User: How does an antibody grip a helix whose small hydrophobic patch is ringed by both acidic and basic side chains? The target is a helix-turn-helix protein from Actinomycetes.

Target sequence: MVAPLSRASKTFGERVRAERAVLGASQEELAEGTGLHWTTIGKIERGERNLSLHNIVRIAAGLGVNPGDLVADLSDDDLPERPPTVSGIERLKMLREQQGR

Starting Fv: VH: QVQLVESGGGVVRPGRSLRLSCAASGFTFSEYIMNWVRQAPGKGLEWVAYILNLENRKYYRDSVKGRFTISRDDSKNTLYLQMNSLRTEDTAVYYCARLTFFTLYPSSDSLSMDVWGLGTTVTVSS VL: DIVMTQSPLSLSVTPGEPASISCRSSQSLLRSNGVNLLDWYLQKPGHSPQLLIYLGSNRFSGVPDRFSGSGSGTEYTLKISRVEAEDVGVYYCMQLFGATITFGQGTKLEIK

Structure prediction before any mutation:
């Protein structure tokens, strides 16, 4: 049993599954509408994939929904923590704080 | 013991408003699609609205669209139905029902109403 | 809107005898993977509805095996192999397809 990659992937996948189910569409039908394999749709719905922007937009189009609704309210807190040696993130934080951001 | 309990029904004149509540217990409310179904006296079941576990995604039958608003408060495990501009044909018992996924692997789901409340009665009359 | 048409609207059955209830949809409920998106519900007198059959033919937990669902596409049947007194009530077929939910008119089952 595979755990979701993140809370963000889990939430996105749950939203996709719910919208597909209310349409009455199978995973195979959504896959055909998006150009993805149906097993990939299954993994997405379980939160087991980190999607490209293109795939997010294609899935939203296949479902007939705004892609913004699928990603709404997700934040950095829904992602895995970064390794402590990642200095670029800390530098960006310092630059934002120096400018009041 | 999964349970749904409706409240807020009553007798009102046409054109008035009522707000129904459905208190949920025994399951993780935020993970489920929630639904209102009504039944006029002596008549069959009629779907009213459902709300996804995404607060911005709501679906209504045509005859109530613009008059009724479904909403949910996941912190209180409560589903709501705000009913404005009530008409005599809105008279019914209103049931809260949970929509649950039933999966035939590998690729199919149904959404079925596996848990229902006892209903609350709304009467709209002069 | 998908129209769900049940027949008969009422039936009276001798205990121990079979019963059959039909449901016809105005559009196919069959998906490309062979699954039918059709539920059956029972509302016993004085009670709220309860799920009997989901996905055309699958019995919900606790439903006796004398209940069976069959059919495909636009025509579906609920069968009770031997009717018991506790089976009295109104039976509804239901679909959720295209974001809307539609019930049949109901079939009232009575005991002779």
């Amino acid at each position: 049993m595979v755990a979701p990659l993140s809370r963000a992937s889990k939430t996105f996948g749950e939203r996709v599954r719910a919208e597909r189910a209310v349409l009455g569409a199978s995973q195979e039908e959504l896959a055909e509408g998006t150009g993805l394999h149906w097993t990939t749709i299954g993994k997405i719905e379980r939160g087991e994939r980190n999607l490209s922007l293109h795939n997010i937009v294609r899935i939203a189009a296949g479902l007939g929904v705004n892609p913004g609704d699928l990603v709404a309210d997700l934040s950095d807190d829904d992602l895995p923590e970064r390794p402590p040696t990642v200095s670029g993130i800390e530098r960006l934080k310092m630059l934002r704080e120096q400018q009041g951001r | 013991q999964v349970q749904l309990v409706e409240s807020g029904g009553g007798v009102v004149r046409p054109g008035r408003s009522l707000r129904l509540s459905c208190a949920a217990s025994g399951f993780t409310f935020s993970e489920y699609i929630m639904n209102w179904v009504r039944q006029a006296p002596g008549k069959g079941l009629e779907w009213v609205a459902y709300i996804l576990n995404l607060e911005n995604r709501k679906y209504y039958r045509d005859s109530v669209k613009g008059r009724f608003t479904i909403s949910r408060d996941d912190s209180k495990n409560t589903l709501y139905l705000q009913m404005n501009s009530l008409r005599t044909e809105d008279t019914a018992v209103y049931y809260c029902a949970r929509l649950t996924f039933f999966t035939l692997y590998p690729s199919s789901d149904s959404l079925s109403m596996d848990v229902w409340g006892l209903g609350t009665t709304v009467t709209v009359s002069s | 809107d998908i129209v769900m048409t049940q027949s008969p609207l009422s039936l009276s059955v001798t205990p121990g005898e079979p019963a059959s209830i039909s449901c016809r949809s105005s559009q196919s409920l069959l998906r490309s993977n062979g699954v039918n998106l059709l539920d059956w519900y029972l509302q016993k007198p004085g009670h709220s509805p309860q799920l009997l059959i989901y996905l055309g033919s699958n019995r919900f937990s606790g439903v006796p095996d004398r209940f069976s669902g069959s059919g495909s596409g636009t025509e579906y049947t609920l069968k009770i192999s031997r009717v018991e007194a506790e089976d009295v009530g109104v039976y509804y077929c239901m679909q959720l397809f295209g974001a809307t939910i539609t019930f049949g008119q109901g079939t009232k089952l009575e005991i002779k």

Model: It has to cover the nonpolar surface while leaving nearby charges paired or in water. All structures and binding outcomes here are computational estimates, and none has been measured. Numbering runs sequentially along each chain. HC and LC mark the binder's heavy and light chains, and unmarked residues are the target's.

User: LC L37 rests on G24, and LC G98 makes a backbone hydrogen bond with L23. Should I worry that LC L37N with LC G98N might wreck binding?

Model: No, predicted binding is about the same, so the starting design stays. LC N98 keeps the bond, which needs no particular side chain, while LC N37 only grazes G24.

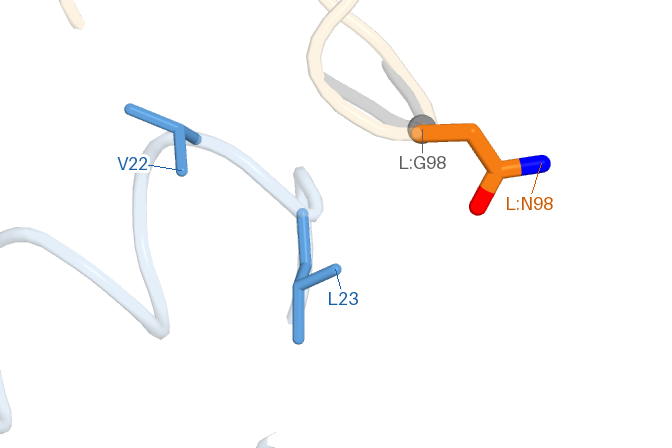
LC G98N beside V22 and L23, with the old residue gray, the new one orange and target residues blue. Here and below, any dashes link polar atoms that lie close in one sampled model; the text follows the consensus of the predictions, so the two can differ.

User: HC S108 brushes S26, and LC L96 lies against V22. Is a candidate with HC S108H and LC L96W expected to bind more strongly?

Model: No, it is predicted to be far weaker, and no reliable complex emerges. Tryptophan may be too bulky beside V22, though the histidine could also be responsible.

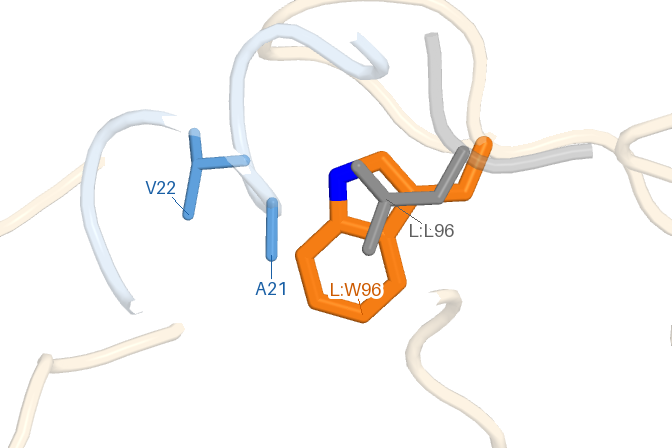
LC L96W beside A21 and V22.

User: HC L54 touches R15, and LC A99 has a backbone bond to V22. Do HC L54G and LC A99R push affinity up or down?

Model: Up, by a large predicted margin, making this the best design so far. LC R99 keeps the backbone bond, lies along V22 and L23, forms a salt bridge with E19 and hydrogen-bonds to the L63 backbone. Arginine plausibly suits this border because its stem covers nonpolar surface while its charged tip reaches oxygen atoms. HC G54 makes no lasting contact, but removing the leucine may contribute too.

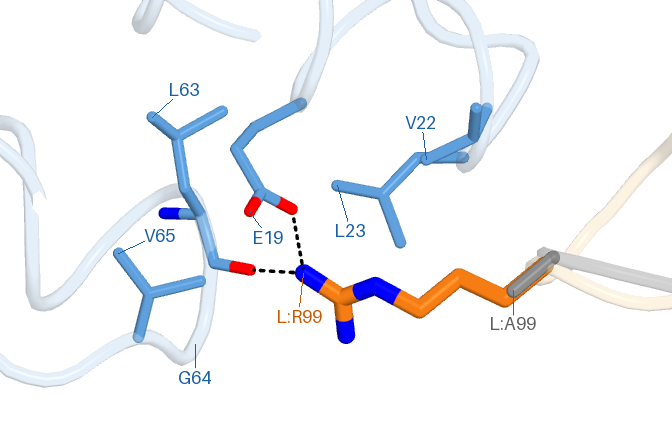
LC A99R among E19, V22, L23 and L63.

User: HC F101 covers R17, A18 and A21, while HC S108 and LC N58 have no steady partner. Does adding HC F101L, HC S108N and LC N58K leave binding intact?

Model: Yes, essentially untouched in the prediction, and the changes are not kept. HC L101 loses A18 but still reaches R17 and A21, which may be enough. The other two stay unengaged.

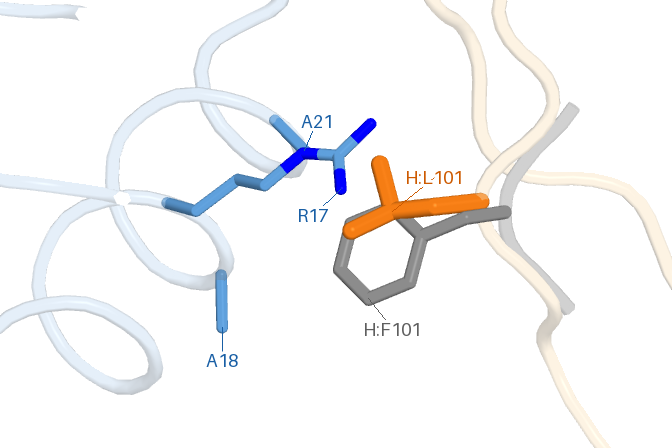
HC F101L against R17, A18 and A21.

User: HC P106 grazes Q27, and HC L111 rests on A21 and V22. LC R31 hydrogen-bonds to the G24 backbone and forms a salt bridge with E29. Could HC P106Y, HC L111F and LC R31Y ruin binding?

Model: Yes, predicted binding is far worse, with no credible bound structure to show why. Tyrosine cannot keep the salt bridge to E29, and three new aromatic rings may crowd the interface, but their effects cannot be separated.

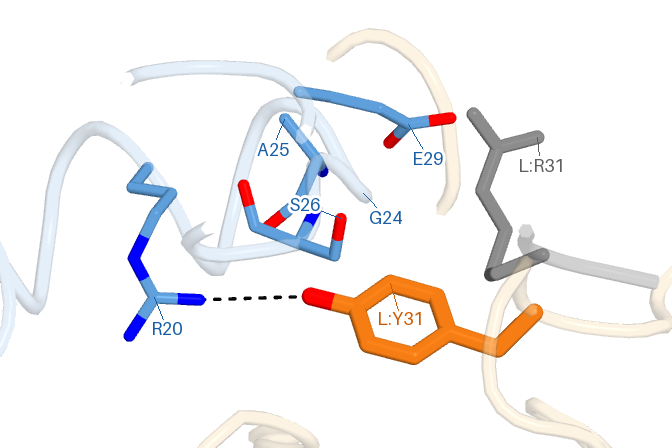
LC R31Y near R20, G24, A25, S26 and E29.

User: HC R57 forms salt bridges with E19 and D69 and touches V65, and HC Y59 hydrogen-bonds to E19. Do HC R57S and HC Y59K make a stronger binder?

Model: No, computed binding hardly moves, so the best design so far stands. HC S57 hydrogen-bonds to E19, and HC K59 finds no stable partner. The lost salt bridges seem dispensable here, perhaps because LC R99 still pairs with E19.

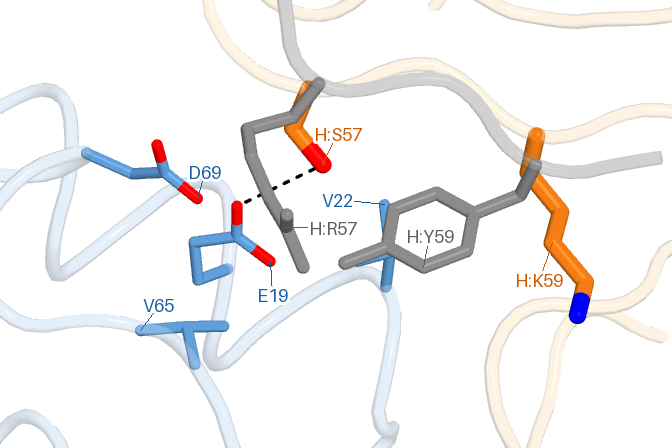
HC R57S and HC Y59K near E19, V22, V65 and D69.

User: HC I33 skims A18 and V22, and LC R99 engages E19, V22, L23 and L63. Which way do HC I33A and LC R99I move affinity?

Model: Steeply down by prediction, with no dependable bound arrangement. Isoleucine cannot supply arginine's polar bonds, a likely cause, although shrinking HC I33 may also matter.

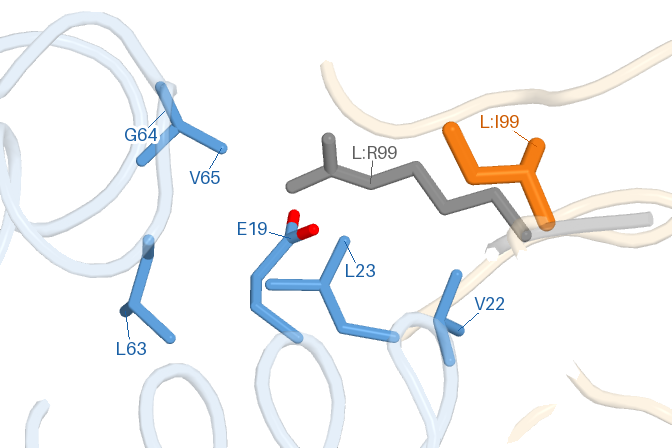
LC R99I near E19, V22, L23 and L63.

User: HC Y50 sits on V22, and HC F101 spans R17, A18 and A21. Do HC Y50L and HC F101V preserve binding?

Model: No, they weaken it, according to the model. HC L50 still meets V22, but HC V101 reaches only R17. Valine may be too short to cover A21, and losing the HC Y50 ring could add to the cost.

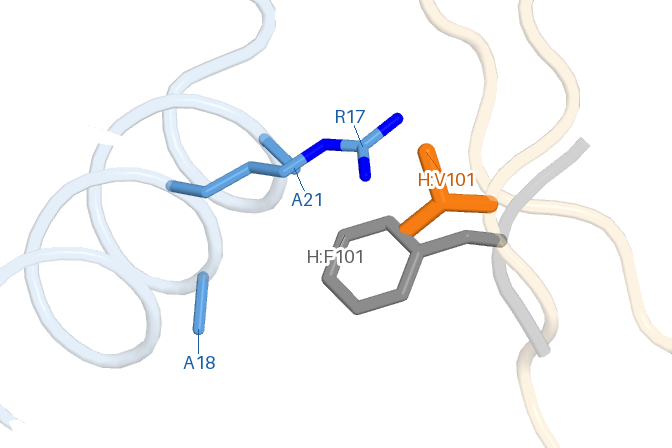
HC F101V beside R17, A18 and A21.

User: HC L52 touches E19, and HC F101 covers R17, A18 and A21. HC S107 bonds to E28 and the Q27 backbone and leans on W38. Should HC L52F, HC F101L and HC S107N worry me?

Model: Yes, binding is predicted to suffer. HC F52 spreads over A18, E19 and V22, but HC L101 holds only R17. HC N107 keeps its neighbors while losing the Q27 backbone bond. Since an earlier candidate tolerates HC F101L, the other changes or the combination probably explain the drop.

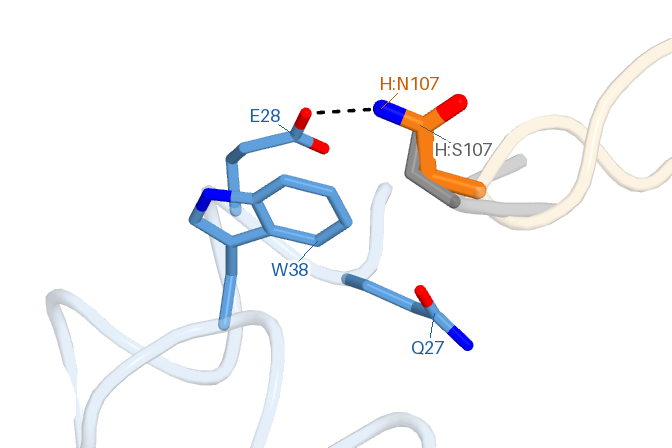
HC S107N beside Q27, E28 and W38.

User: HC F101E replaces the ring over R17, A18 and A21, and LC R99V replaces the arginine reaching E19 and L63. Does that candidate bind more tightly than the best design so far?

Model: No, binding is predicted to worsen sharply, and the model settles on no convincing complex. Glutamate probably suits the alanine surface poorly despite nearby R17, and valine lacks arginine's reach and charge.

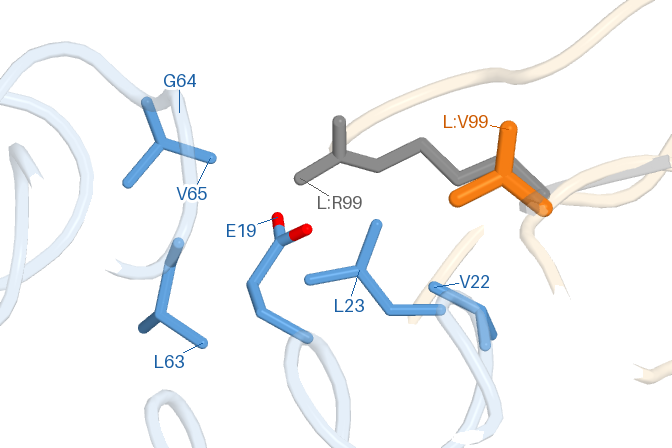
LC R99V laid onto the earlier design's pose, near E19, V22, L23 and L63.

User: HC Y50 contacts V22, HC Y59 bonds to E19, and LC S32 grazes S26 and E29. What is your view of HC Y50V, HC Y59R and LC S32D: affinity up or down?

Model: Down, with computed binding far weaker. Without a trustworthy structure the cause is uncertain, but valine may leave V22 uncovered, and aspartate may repel E29.

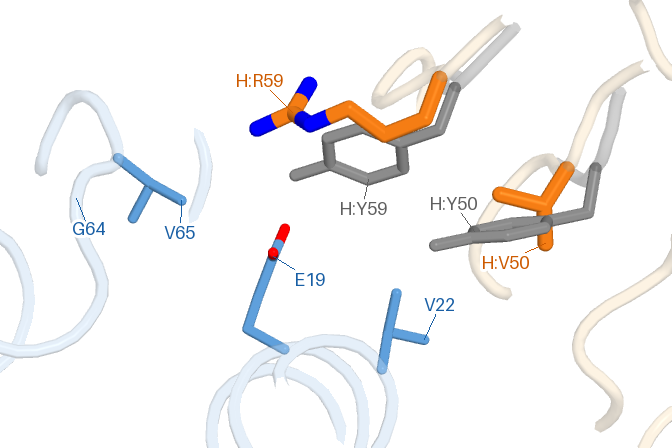
HC Y59R and HC Y50V near E19, V22, G64 and V65.

User: LC F97 lies on G24, and LC G98 bonds to the L23 backbone. Does binding survive LC F97T with LC G98M?

Model: Yes, it improves in the prediction, and both changes carry forward. LC T97 and LC M98 keep those same contacts. Nearby, LC S32 gains hydrogen bonds to E29 as LC R31 loses its salt bridge there. The loops may settle differently, but the contacts offer no clear explanation.

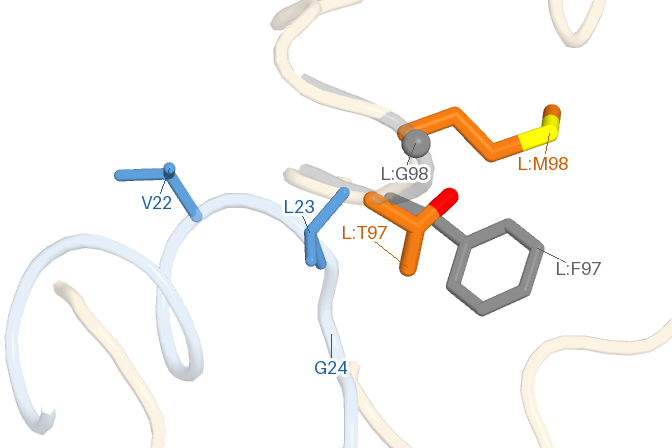
LC F97T and LC G98M beside V22, L23 and G24.

User: LC L37 covers G24, and LC R99 still holds E19, V22, L23 and L63. Might LC L37D and LC R99N damage binding?

Model: Yes, they severely impair modelled binding. LC N99 retains only the V22 backbone bond, and LC D37 scarcely reaches G24. This again suggests that the arginine side chain matters, though the new acid may share the blame.

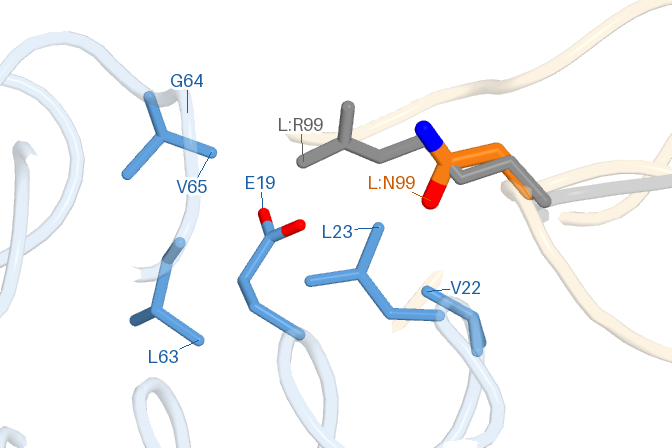
LC R99N near E19, V22, L23 and L63.

User: HC E55 just reaches R15, LC N33 brushes S26 and E28, and LC M98 bonds to the L23 backbone. Is the candidate with HC E55S, LC N33D and LC M98N stronger?

Model: Yes, it is predicted to be stronger and becomes the best design so far. HC S55 settles against R15, LC D33 meets S26, and LC N98 keeps the backbone bond. Removing a negative charge near E19 and D69 may help, but no single change can take the credit.

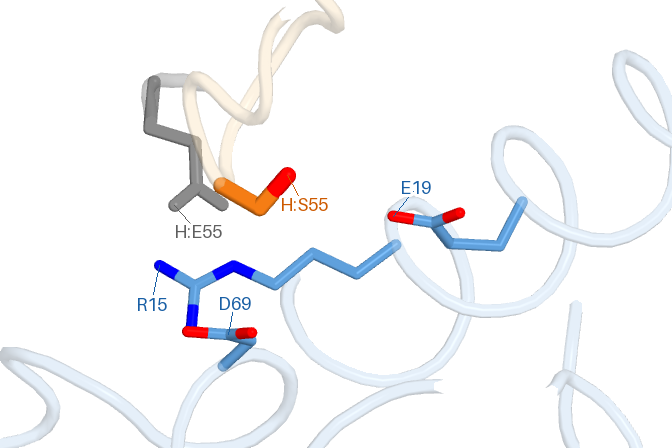
HC E55S near R15, E19 and D69, with the old binder laid onto the new pose.

User: HC L52 lies against A18 and E19, and HC L111 against A21 and V22. Do HC L52F and HC L111H raise or lower affinity?

Model: They are expected to lower it. HC F52 adds contact with V22, but HC H111 leaves A21 and V22 for A18. The salt bridges from HC D109 to R17 and from LC R99 to E19 also disappear. Histidine may be too polar here, or phenylalanine may displace its neighbors.

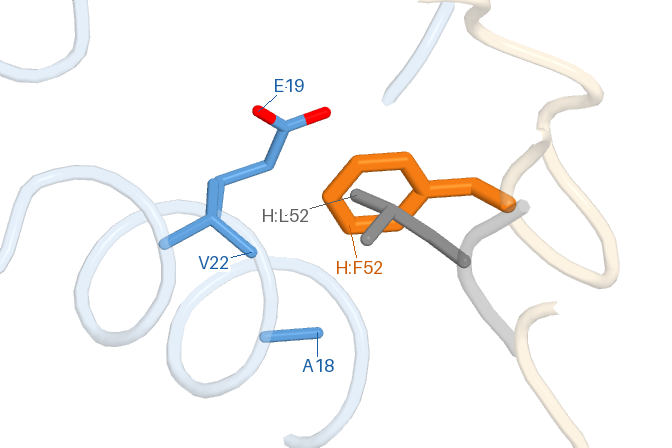
HC L52F beside A18, E19 and V22.

User: Which design ranks highest overall?

Model: The one carrying HC L54G, HC E55S, LC N33D, LC F97T, LC G98N and LC A99R. It is predicted to bind far better than the start, with a confidently modelled interface.

Final sequence: VH: QVQLVESGGGVVRPGRSLRLSCAASGFTFSEYIMNWVRQAPGKGLEWVAYILNGSNRKYYRDSVKGRFTISRDDSKNTLYLQMNSLRTEDTAVYYCARLTFFTLYPSSDSLSMDVWGLGTTVTVSS VL: DIVMTQSPLSLSVTPGEPASISCRSSQSLLRSDGVNLLDWYLQKPGHSPQLLIYLGSNRFSGVPDRFSGSGSGTEYTLKISRVEAEDVGVYYCMQLTNRTITFGQGTKLEIK

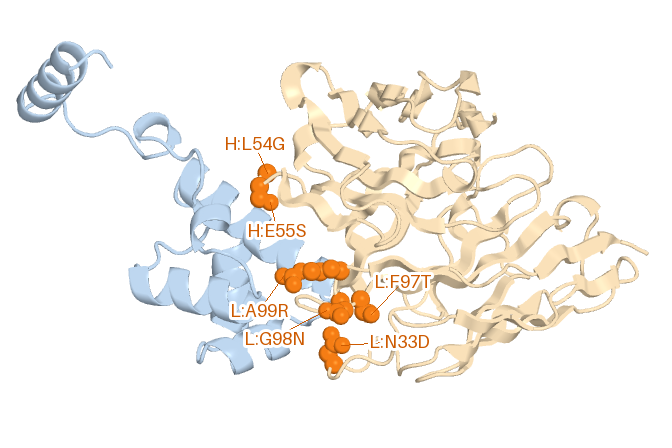
The whole final complex, with the target pale blue, the binder pale orange and side chains that differ from the start as orange spheres.

User: What does this target want from a binder?

Model: The predictions favor hydrophobic cover over A18, A21 and V22, supplied by HC I33, HC Y50, HC L52, HC F101, HC L111 and LC L96. Leucine can also serve at HC 101. At the rim they favor arginine at LC 99, reaching E19 and the L63 backbone, although that change is never tested alone. The best design also pairs HC D109 with R17 and R20, and has small residues at HC 54 and HC 55.

LC 98 bonds through its backbone and accepts varied side chains, and HC 57 and HC 59 tolerate at least one polar substitution each when changed together. Judging from grouped changes, the predictions argue against replacing LC R99, putting short or polar residues over the hydrophobic patch, and enlarging HC L52 or LC L96 to aromatics.